The binder covers a patch of β-strands and neighbouring loops on a PilZ domain-containing protein from Myxococcota, a surface where aromatic side chains lie among arginines and lysines.

Target sequence: MTSPLSKDTPIARSLARSRGKGSALSTGSNASTGRRVHERFERRLKVIVHHDGRQIETITRNISLGGMYLVANECLPYGAKVELEIYLPALKEDVKVAAIVRWEKPDGMGVQFGSLRAREVWAFNQLFKSAVGE

Starting 76-residue minibinder: SNMSPEQLDHAYNKRLMRAFMRVKAKKGKSPKDVQAFKNAAQDYLNFLNKNRETYPFADAGYDFLDDIEEDFLAIQ

A model of the two together, with the target as the first chain:
Amino acid sequence: MTSPLSKDTPIARSLARSRGKGSALSTGSNASTGRRVHERFERRLKVIVHHDGRQIETITRNISLGGMYLVANECLPYGAKVELEIYLPALKEDVKVAAIVRWEKPDGMGVQFGSLRAREVWAFNQLFKSAVGE
Amino acid sequence: SNMSPEQLDHAYNKRLMRAFMRVKAKKGKSPKDVQAFKNAAQDYLNFLNKNRETYPFADAGYDFLDDIEEDFLAIQ
């Protein structure tokens, strides 16, 4: 069962309602969330990032249908094309998903998926459902 | 500018991360650094909003903004 409340709530629309400069970002507890097309779920999955014949072991901080925040001590440059090796519990198999690095932080990187197959979308949604009840 | 949307995206998110690191280094106690962060975040948001319908990687930019703004709020 999915949560009745999405993390991609109208909060982002309220942030855009009146102010275009700094003030919307300075509103304290308003995280300016909801601009995301896809809800992000806090899940910890092991992901092996394949790039130029090398492998980087990472752990996700959060996951969406559009991409992942990968925690790693070795980050790849923006624009790097990678293949993500992910075990999806609902499929009981490892899948390989194409992605591109879109941002970097000292502790990791954000990647955006290229295309997900329907069975992968379904499997991710099963993963997201299992934690929403908490 | 002759920069592609992807090159502009990279420049904006680098500027924003650097501005955040300056705020973090002084634990949010430099008003100038805080303002520079807010300006960088707004400039990136404006770029993403302007290109939302045509730039396929805009969602990753919004994710980055949300994440780094949460980190910024946690410094307070």

At the start, binder helix 1 lies against the target's Tyr78 and Arg102, while the acidic helix 3 faces its Arg35, Arg36, Arg40, Trp103 and Lys105. All structures and changes in binding described here are computed, and none has been checked by experiment. Each mutant is made from, and compared with, the working design, meaning the best one so far.

With p.Glu6Leu/p.Glu69Gln, predicted binding is much weaker. The mutations remove two binder charges: Glu6 in helix 1 pairs with target Arg102, and Glu69 in helix 3 with target Arg35. Losing these salt bridges is a plausible cause, but the mutant cannot be placed reliably on the target, so its contacts are unknown.

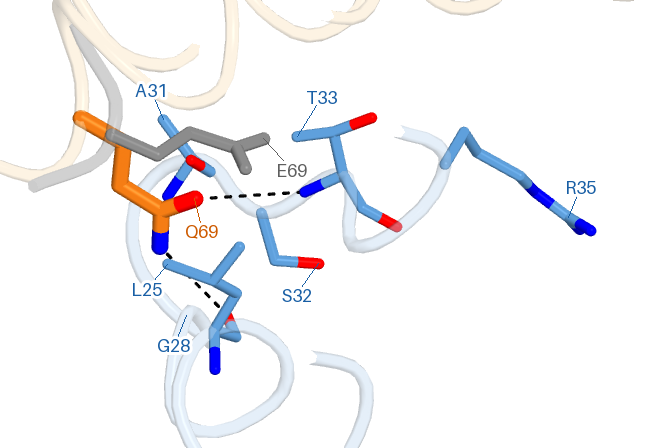
Binder mutation p.Glu69Gln, with the old side chain in gray, the new one in orange and target residues, including Thr33 and Arg35, in blue. In every panel, a dashed line is a polar contact in that particular model; the text goes by what most predictions agree on, which may be fewer bonds.

The mutant p.Lys38Ala/p.Phe64Tyr/p.Glu69Val ranks lower. In helix 3, Tyr64 keeps the phenylalanine's contact with target Trp103 and also reaches Lys105, while Val69 trades the salt bridge to target Arg35 for packing against Leu15. Binder position 38 stays off the interface. The lost charge or the added hydroxyl could be responsible.

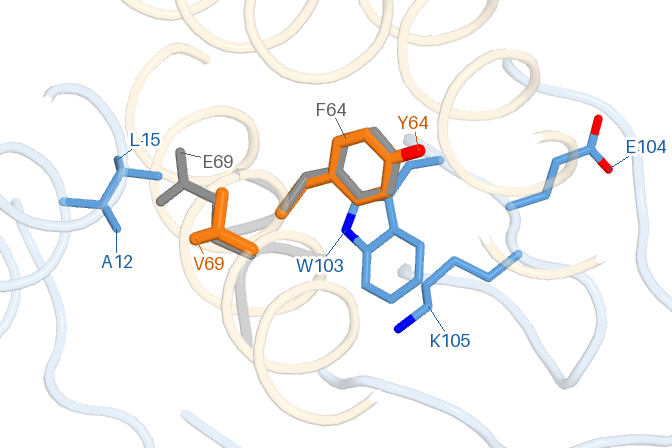
Mutations p.Glu69Val/p.Phe64Tyr with target Leu15, Trp103 and Lys105, the old binder overlaid on the new pose.

Predicted binding is essentially unchanged by p.Glu69Gln/p.Phe72Tyr. Binder Gln69 gives up target Arg35 and only grazes Leu15, and neither ring at binder position 72 makes a lasting contact. The Glu69 salt bridge thus seems dispensable, which points to p.Glu6Leu as the likelier cause of the first mutant's drop. The starting sequence remains the working design.

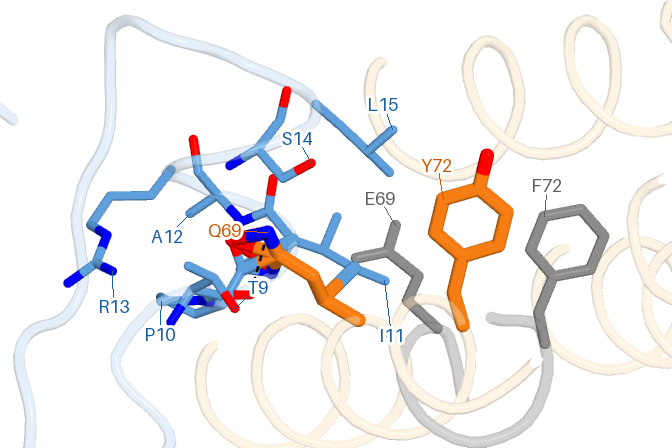
Mutations p.Glu69Gln/p.Phe72Tyr with the target segment from Thr9 to Leu15.

The combination p.Glu6Gln/p.Gln42Leu/p.Asp67Met is expected to hurt greatly. It removes the acids that pair binder Glu6 with target Arg102 and binder Asp67 with target Lys105, whereas Gln42 in helix 2 has no stable contact to lose. No dependable pose emerges, so reduced attraction to this basic surface is only a likely explanation.

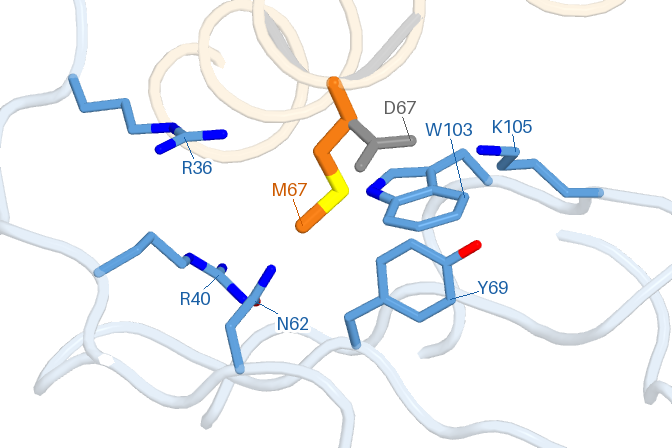
Mutation p.Asp67Met, placed on the earlier design's pose, with target Tyr69, Trp103 and Lys105.

With p.Glu6Trp/p.Asp63Tyr, the design ranks far lower. Binder Trp6 keeps the backbone hydrogen bond to target Tyr78 and rests against Tyr78 and Gly79, but forms no salt bridge with Arg102. In helix 3, Tyr63 meets target Arg36, His38 and Trp103, at the cost of the aspartate's bridges to Arg36 and Arg40. The added aromatic packing apparently cannot replace the charge pairs.

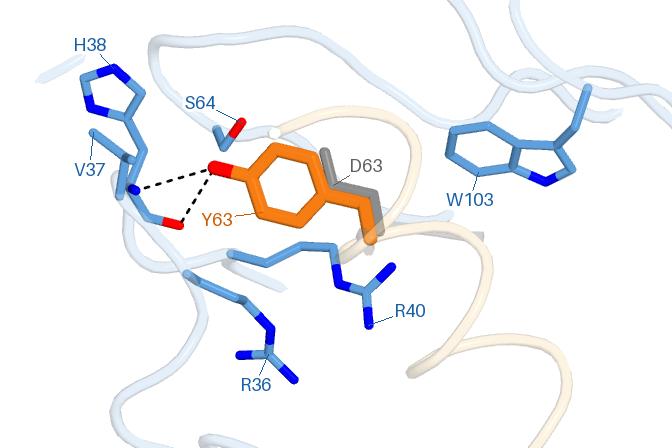
Mutation p.Asp63Tyr with target Arg36, His38, Arg40 and Trp103.

For p.Asn13Gln/p.Leu45Glu/p.Leu73Glu, predicted binding is stronger, and this becomes the working design. Gln13 in helix 1 preserves the asparagine's contact with target Tyr78 and its hydrogen bond to the Arg102 backbone, and the longer side chain also reaches Trp103. Glu45 in helix 2 forms a salt bridge with target Arg35, which the leucine only brushes. Binder position 73, previously free, lightly touches target Arg17. Both reach and added negative charge may contribute.

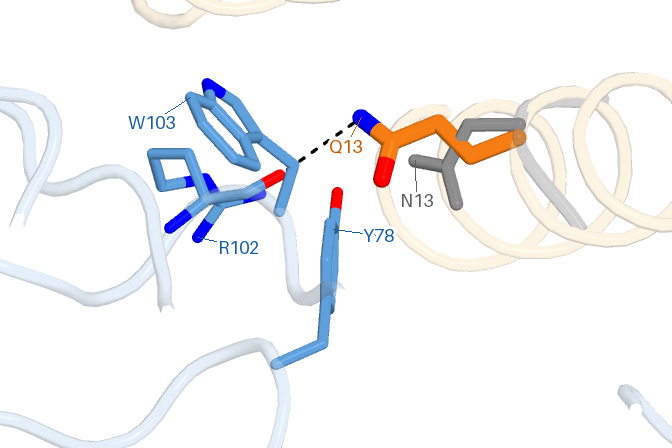
Mutation p.Asn13Gln with target Tyr78, Arg102 and Trp103, the old binder overlaid on the new pose.

The pair p.Leu16Ser/p.Phe57Arg ranks lower. In the loop before helix 3, Arg57 lies against target Ile100, Arg102 and Gln112 as the phenylalanine does, and adds a hydrogen bond to Gln112. It also puts a positive charge beside Arg102, whose salt bridge to binder Glu6 disappears. Repulsion is a reasonable explanation, though Ser16, away from the target, could also destabilize helix 1.

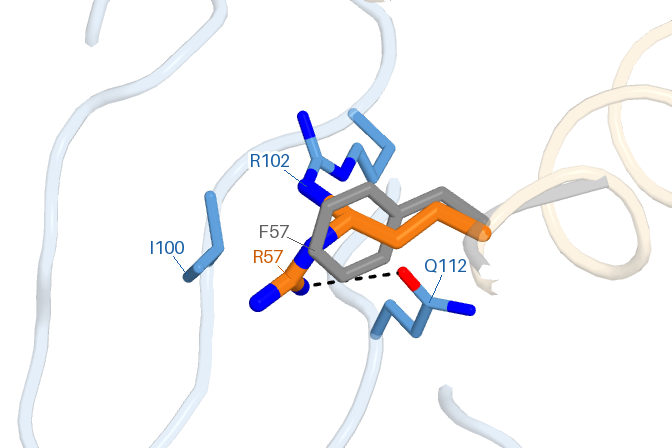
Mutation p.Phe57Arg with target Ile100, Arg102 and Gln112, the old binder overlaid on the new pose.

Introducing p.Arg52Tyr/p.Phe64Val is expected to hurt. Arg52 in helix 2 hydrogen-bonds to the backbone of target Gly34 and Arg35, and the tyrosine offers no replacement. Binder Val64 still touches target Trp103, but valine is smaller than phenylalanine and less suited to a helix. Other binder residues close in on that tryptophan, seemingly without making up the loss.

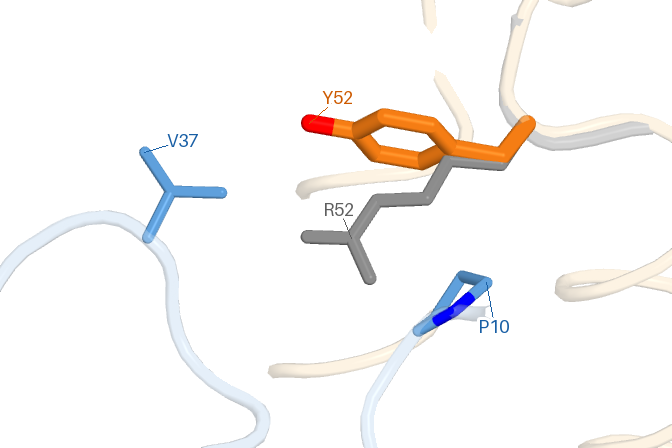
Mutation p.Arg52Tyr with target Pro10 and Val37, the old binder overlaid on the new pose.

Predicted binding with p.Tyr62Glu/p.Asp71Glu is weaker. Both helix 3 positions keep their partners, 62 lying against target Arg35 and 71 pairing with target Lys105. The pose moves, costing binder Asp63 a backbone hydrogen bond to target Arg40 and binder Leu65 its contact with Arg35. These changes do not clearly explain the result.

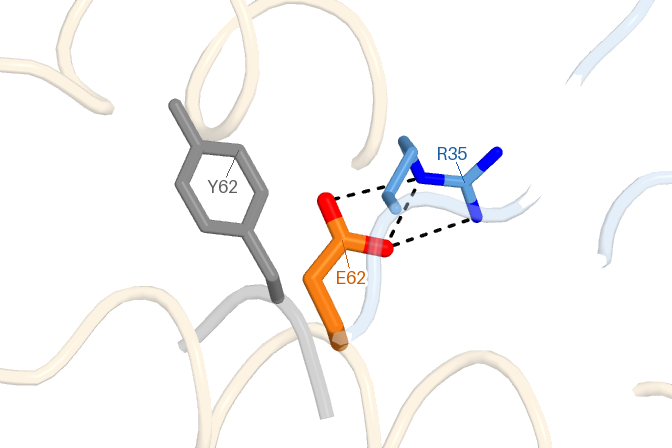
Mutation p.Tyr62Glu with target Arg35.

The mutant p.Glu6Arg/p.Phe64Glu ranks much lower. Binder Arg6 sets a like charge next to target Arg102 in place of a salt bridge, and binder positions 6, 9 and 55 all lose their hydrogen bonds to target Tyr78. Binder Glu64 stays against target Trp103 and gains bridges to Arg40 and Lys105. Those gains appear too small to offset the repulsion, the lost ring, or both.

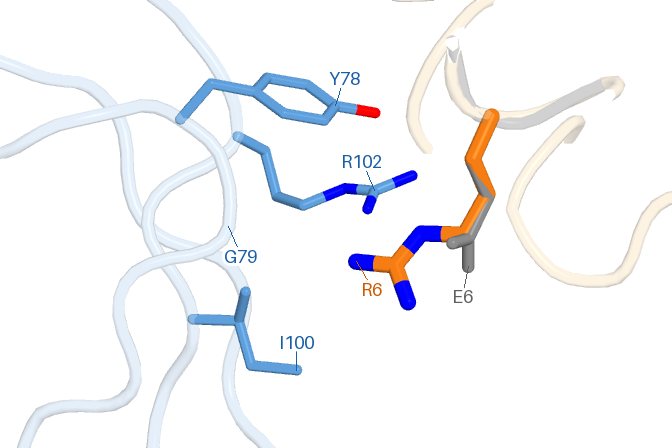
Mutation p.Glu6Arg with target Tyr78 and Arg102, the old binder overlaid on the new pose.

With p.Glu69Lys/p.Glu73Tyr, the rank hardly moves, and the working design stays. Binder position 69 loses its contacts with target Lys21 and Arg35, and position 73 its faint touch on target Arg17. Since even a charge reversal is tolerated, this end of helix 3 probably contributes little.

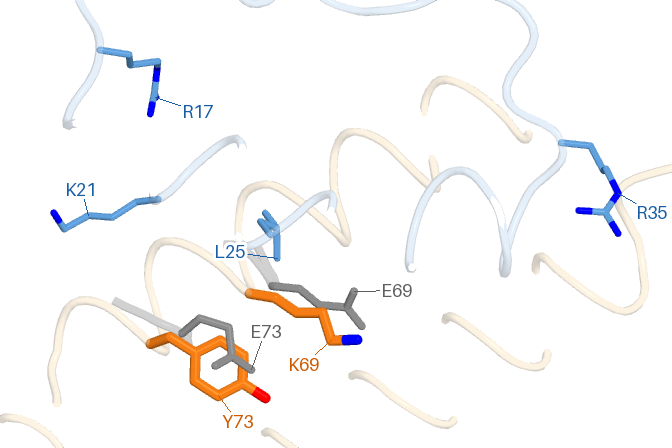
Mutations p.Glu69Lys/p.Glu73Tyr with target Arg17, Lys21, Leu25 and Arg35.

The pair p.Phe57Leu/p.Glu70Phe is expected neither to help nor to hurt, and is not kept. Binder Leu57 holds on to target Arg102 but, unlike the phenylalanine, misses Ile100 and Gln112. Binder position 70 engages nothing in either form. Set beside the arginine mutant, this suggests that an uncharged side chain at 57 matters more than a large one.

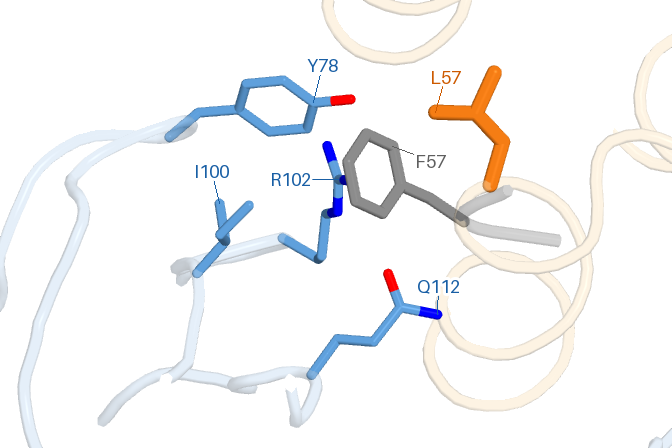
Mutation p.Phe57Leu with target Tyr78, Ile100, Arg102 and Gln112.

The mutant p.Ser1Thr/p.Asp66Glu/p.Glu70Asp ranks about level with the working design and is set aside. Binder positions 1 and 70 remain off the interface. Glu66 in helix 3 loses the aspartate's salt bridges to target Arg35 and Arg36 with little apparent cost, perhaps because charge pairs on an exposed loop are individually weak.

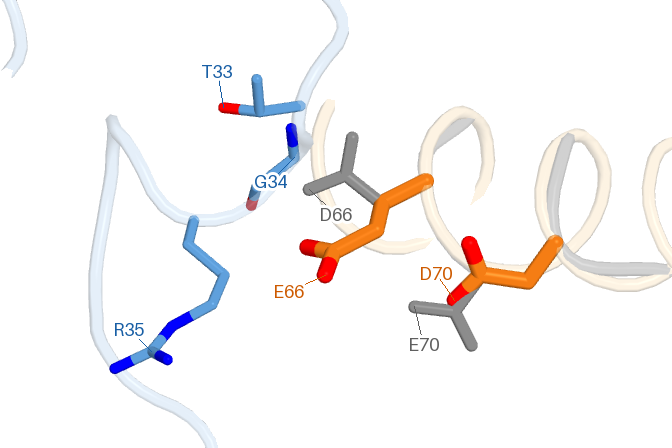
Mutations p.Asp66Glu/p.Glu70Asp with target Thr33, Gly34 and Arg35, the old binder overlaid on the new pose.

Introducing p.Tyr55Leu/p.Ala60Phe is expected to help, and both mutations are carried forward. Ala60 in helix 3 touches only target Arg102 and Gln112, whereas the phenylalanine extends to Gly66, Gly67 and Val111 as well. Glycines have no side chain and can leave room for a ring to lie against the backbone. In the binder loop, Leu55 loses the tyrosine's hydrogen bond to target Tyr78. The new ring is therefore the likelier source of the gain, although it is not tested alone.

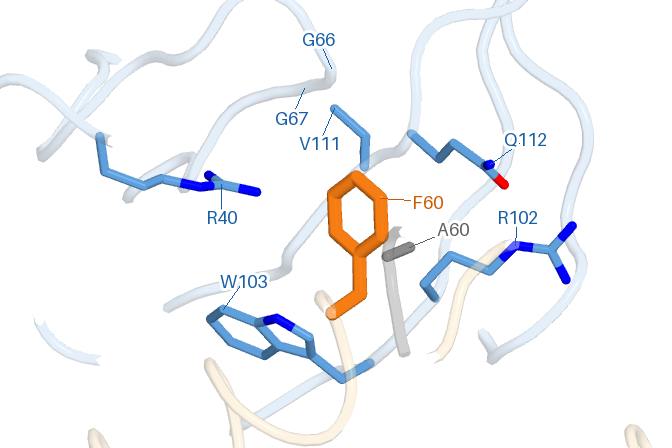
Mutation p.Ala60Phe with target Gly66, Gly67, Arg102, Val111 and Gln112.

For p.Gln13Glu/p.Phe64Leu, predicted binding is far weaker. Binder Glu13 still sits against target Tyr78 and Trp103 but loses the hydrogen bond to the Arg102 backbone, probably because a carboxylate cannot donate one as an amide does. Binder Leu64 keeps target Trp103 and adds Lys105, while binder Asp67 loses its bridges to target Arg61 and Lys105. Either mutation may be at fault.

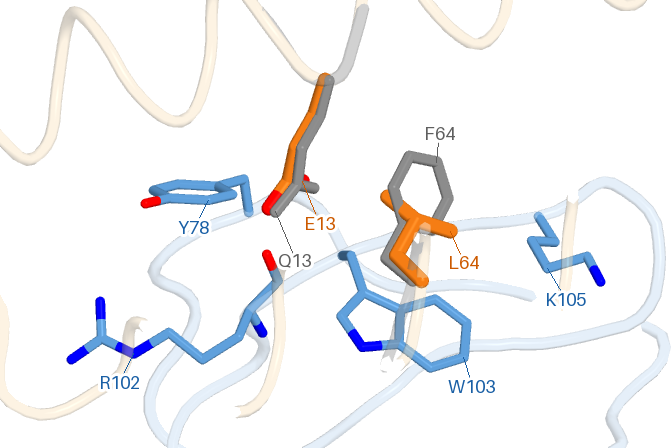
Mutations p.Gln13Glu/p.Phe64Leu with target Tyr78, Arg102, Trp103 and Lys105, the old binder overlaid on the new pose.

The combination p.Gln13Glu/p.Asp71Trp ranks far lower. It removes the amide that bonds to the backbone of target Arg102 and the acid that pairs with target Lys105. The modelled placement is too uncertain to show new contacts, but a second large drop involving Glu13 suggests that this binder position needs a hydrogen-bond donor.

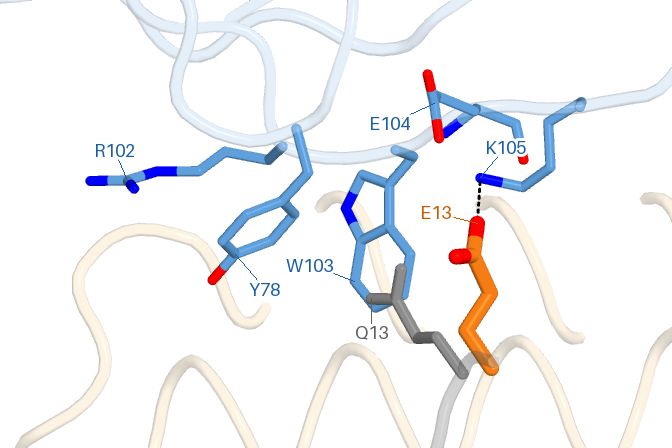
Mutation p.Gln13Glu with target Tyr78 and Arg102 through Lys105.

With p.Pro56Asp/p.Tyr62Glu, the mutant ranks higher and becomes the working design. In the binder loop, Pro56 only skims target Gln112, while Asp56 hydrogen-bonds to it through both backbone and side chain. Binder Glu62 exchanges the tyrosine's packing against target Arg35 for glancing contacts with Arg35 and Arg36. Because p.Tyr62Glu also appears in a lower-ranked mutant, Asp56 is the more plausible contributor, though the backgrounds differ.

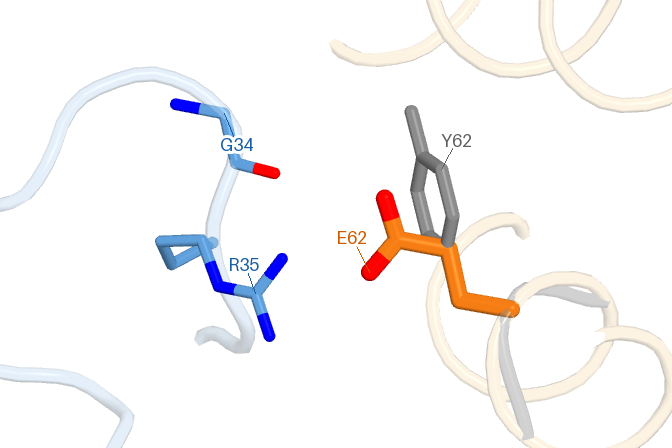
Mutation p.Tyr62Glu with target Gly34 and Arg35, the old binder overlaid on the new pose.

This is the best design overall, carrying p.Asn13Gln/p.Leu45Glu/p.Tyr55Leu/p.Pro56Asp/p.Ala60Phe/p.Tyr62Glu/p.Leu73Glu. It ranks far above the start, and its interface is predicted with confidence.

Final sequence: SNMSPEQLDHAYQKRLMRAFMRVKAKKGKSPKDVQAFKNAAQDYENFLNKNRETLDFADFGEDFLDDIEEDFEAIQ

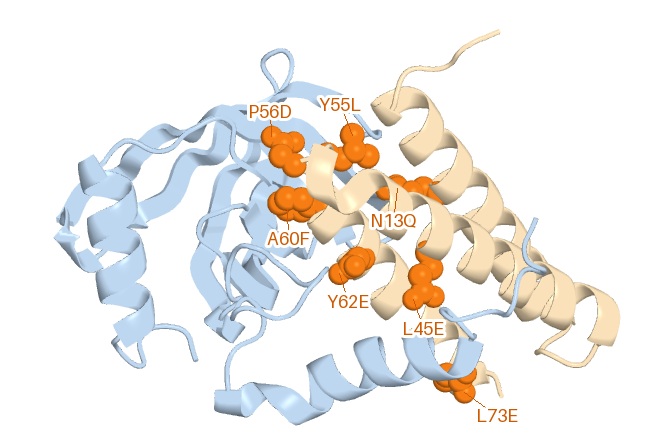
The whole final complex, with the target in pale blue, the binder in pale orange and side chains that differ from the start as orange spheres.

The predictions favor a binder with an aromatic centre bordered by acids and hydrogen-bonding groups. In helix 1, Glu6, Asp9, His10 and Gln13 gather around target Tyr78, with an amide at 13 to bond to the backbone of target Arg102. In helix 3, Phe60 covers the target's Gly66, Gly67 and Val111, and Phe64 meets its Trp103. The binder loop does well with Asp56 facing target Gln112 and a nonpolar residue at 57. Around these, binder Asp63 pairs with target Arg36 and Arg40, binder Asp67 and Asp71 with target Lys105, and binder Glu45, in the final pose, with target Arg13.

The predictions disfavor positive charge near target Arg102, a carboxylate at binder position 13, and replacement of binder Glu6, Asp63, Phe64, Asp67 or Asp71, although each of these lessons comes from mutations made in combination. Binder positions 69, 70, 72 and 73 appear to leave the most freedom.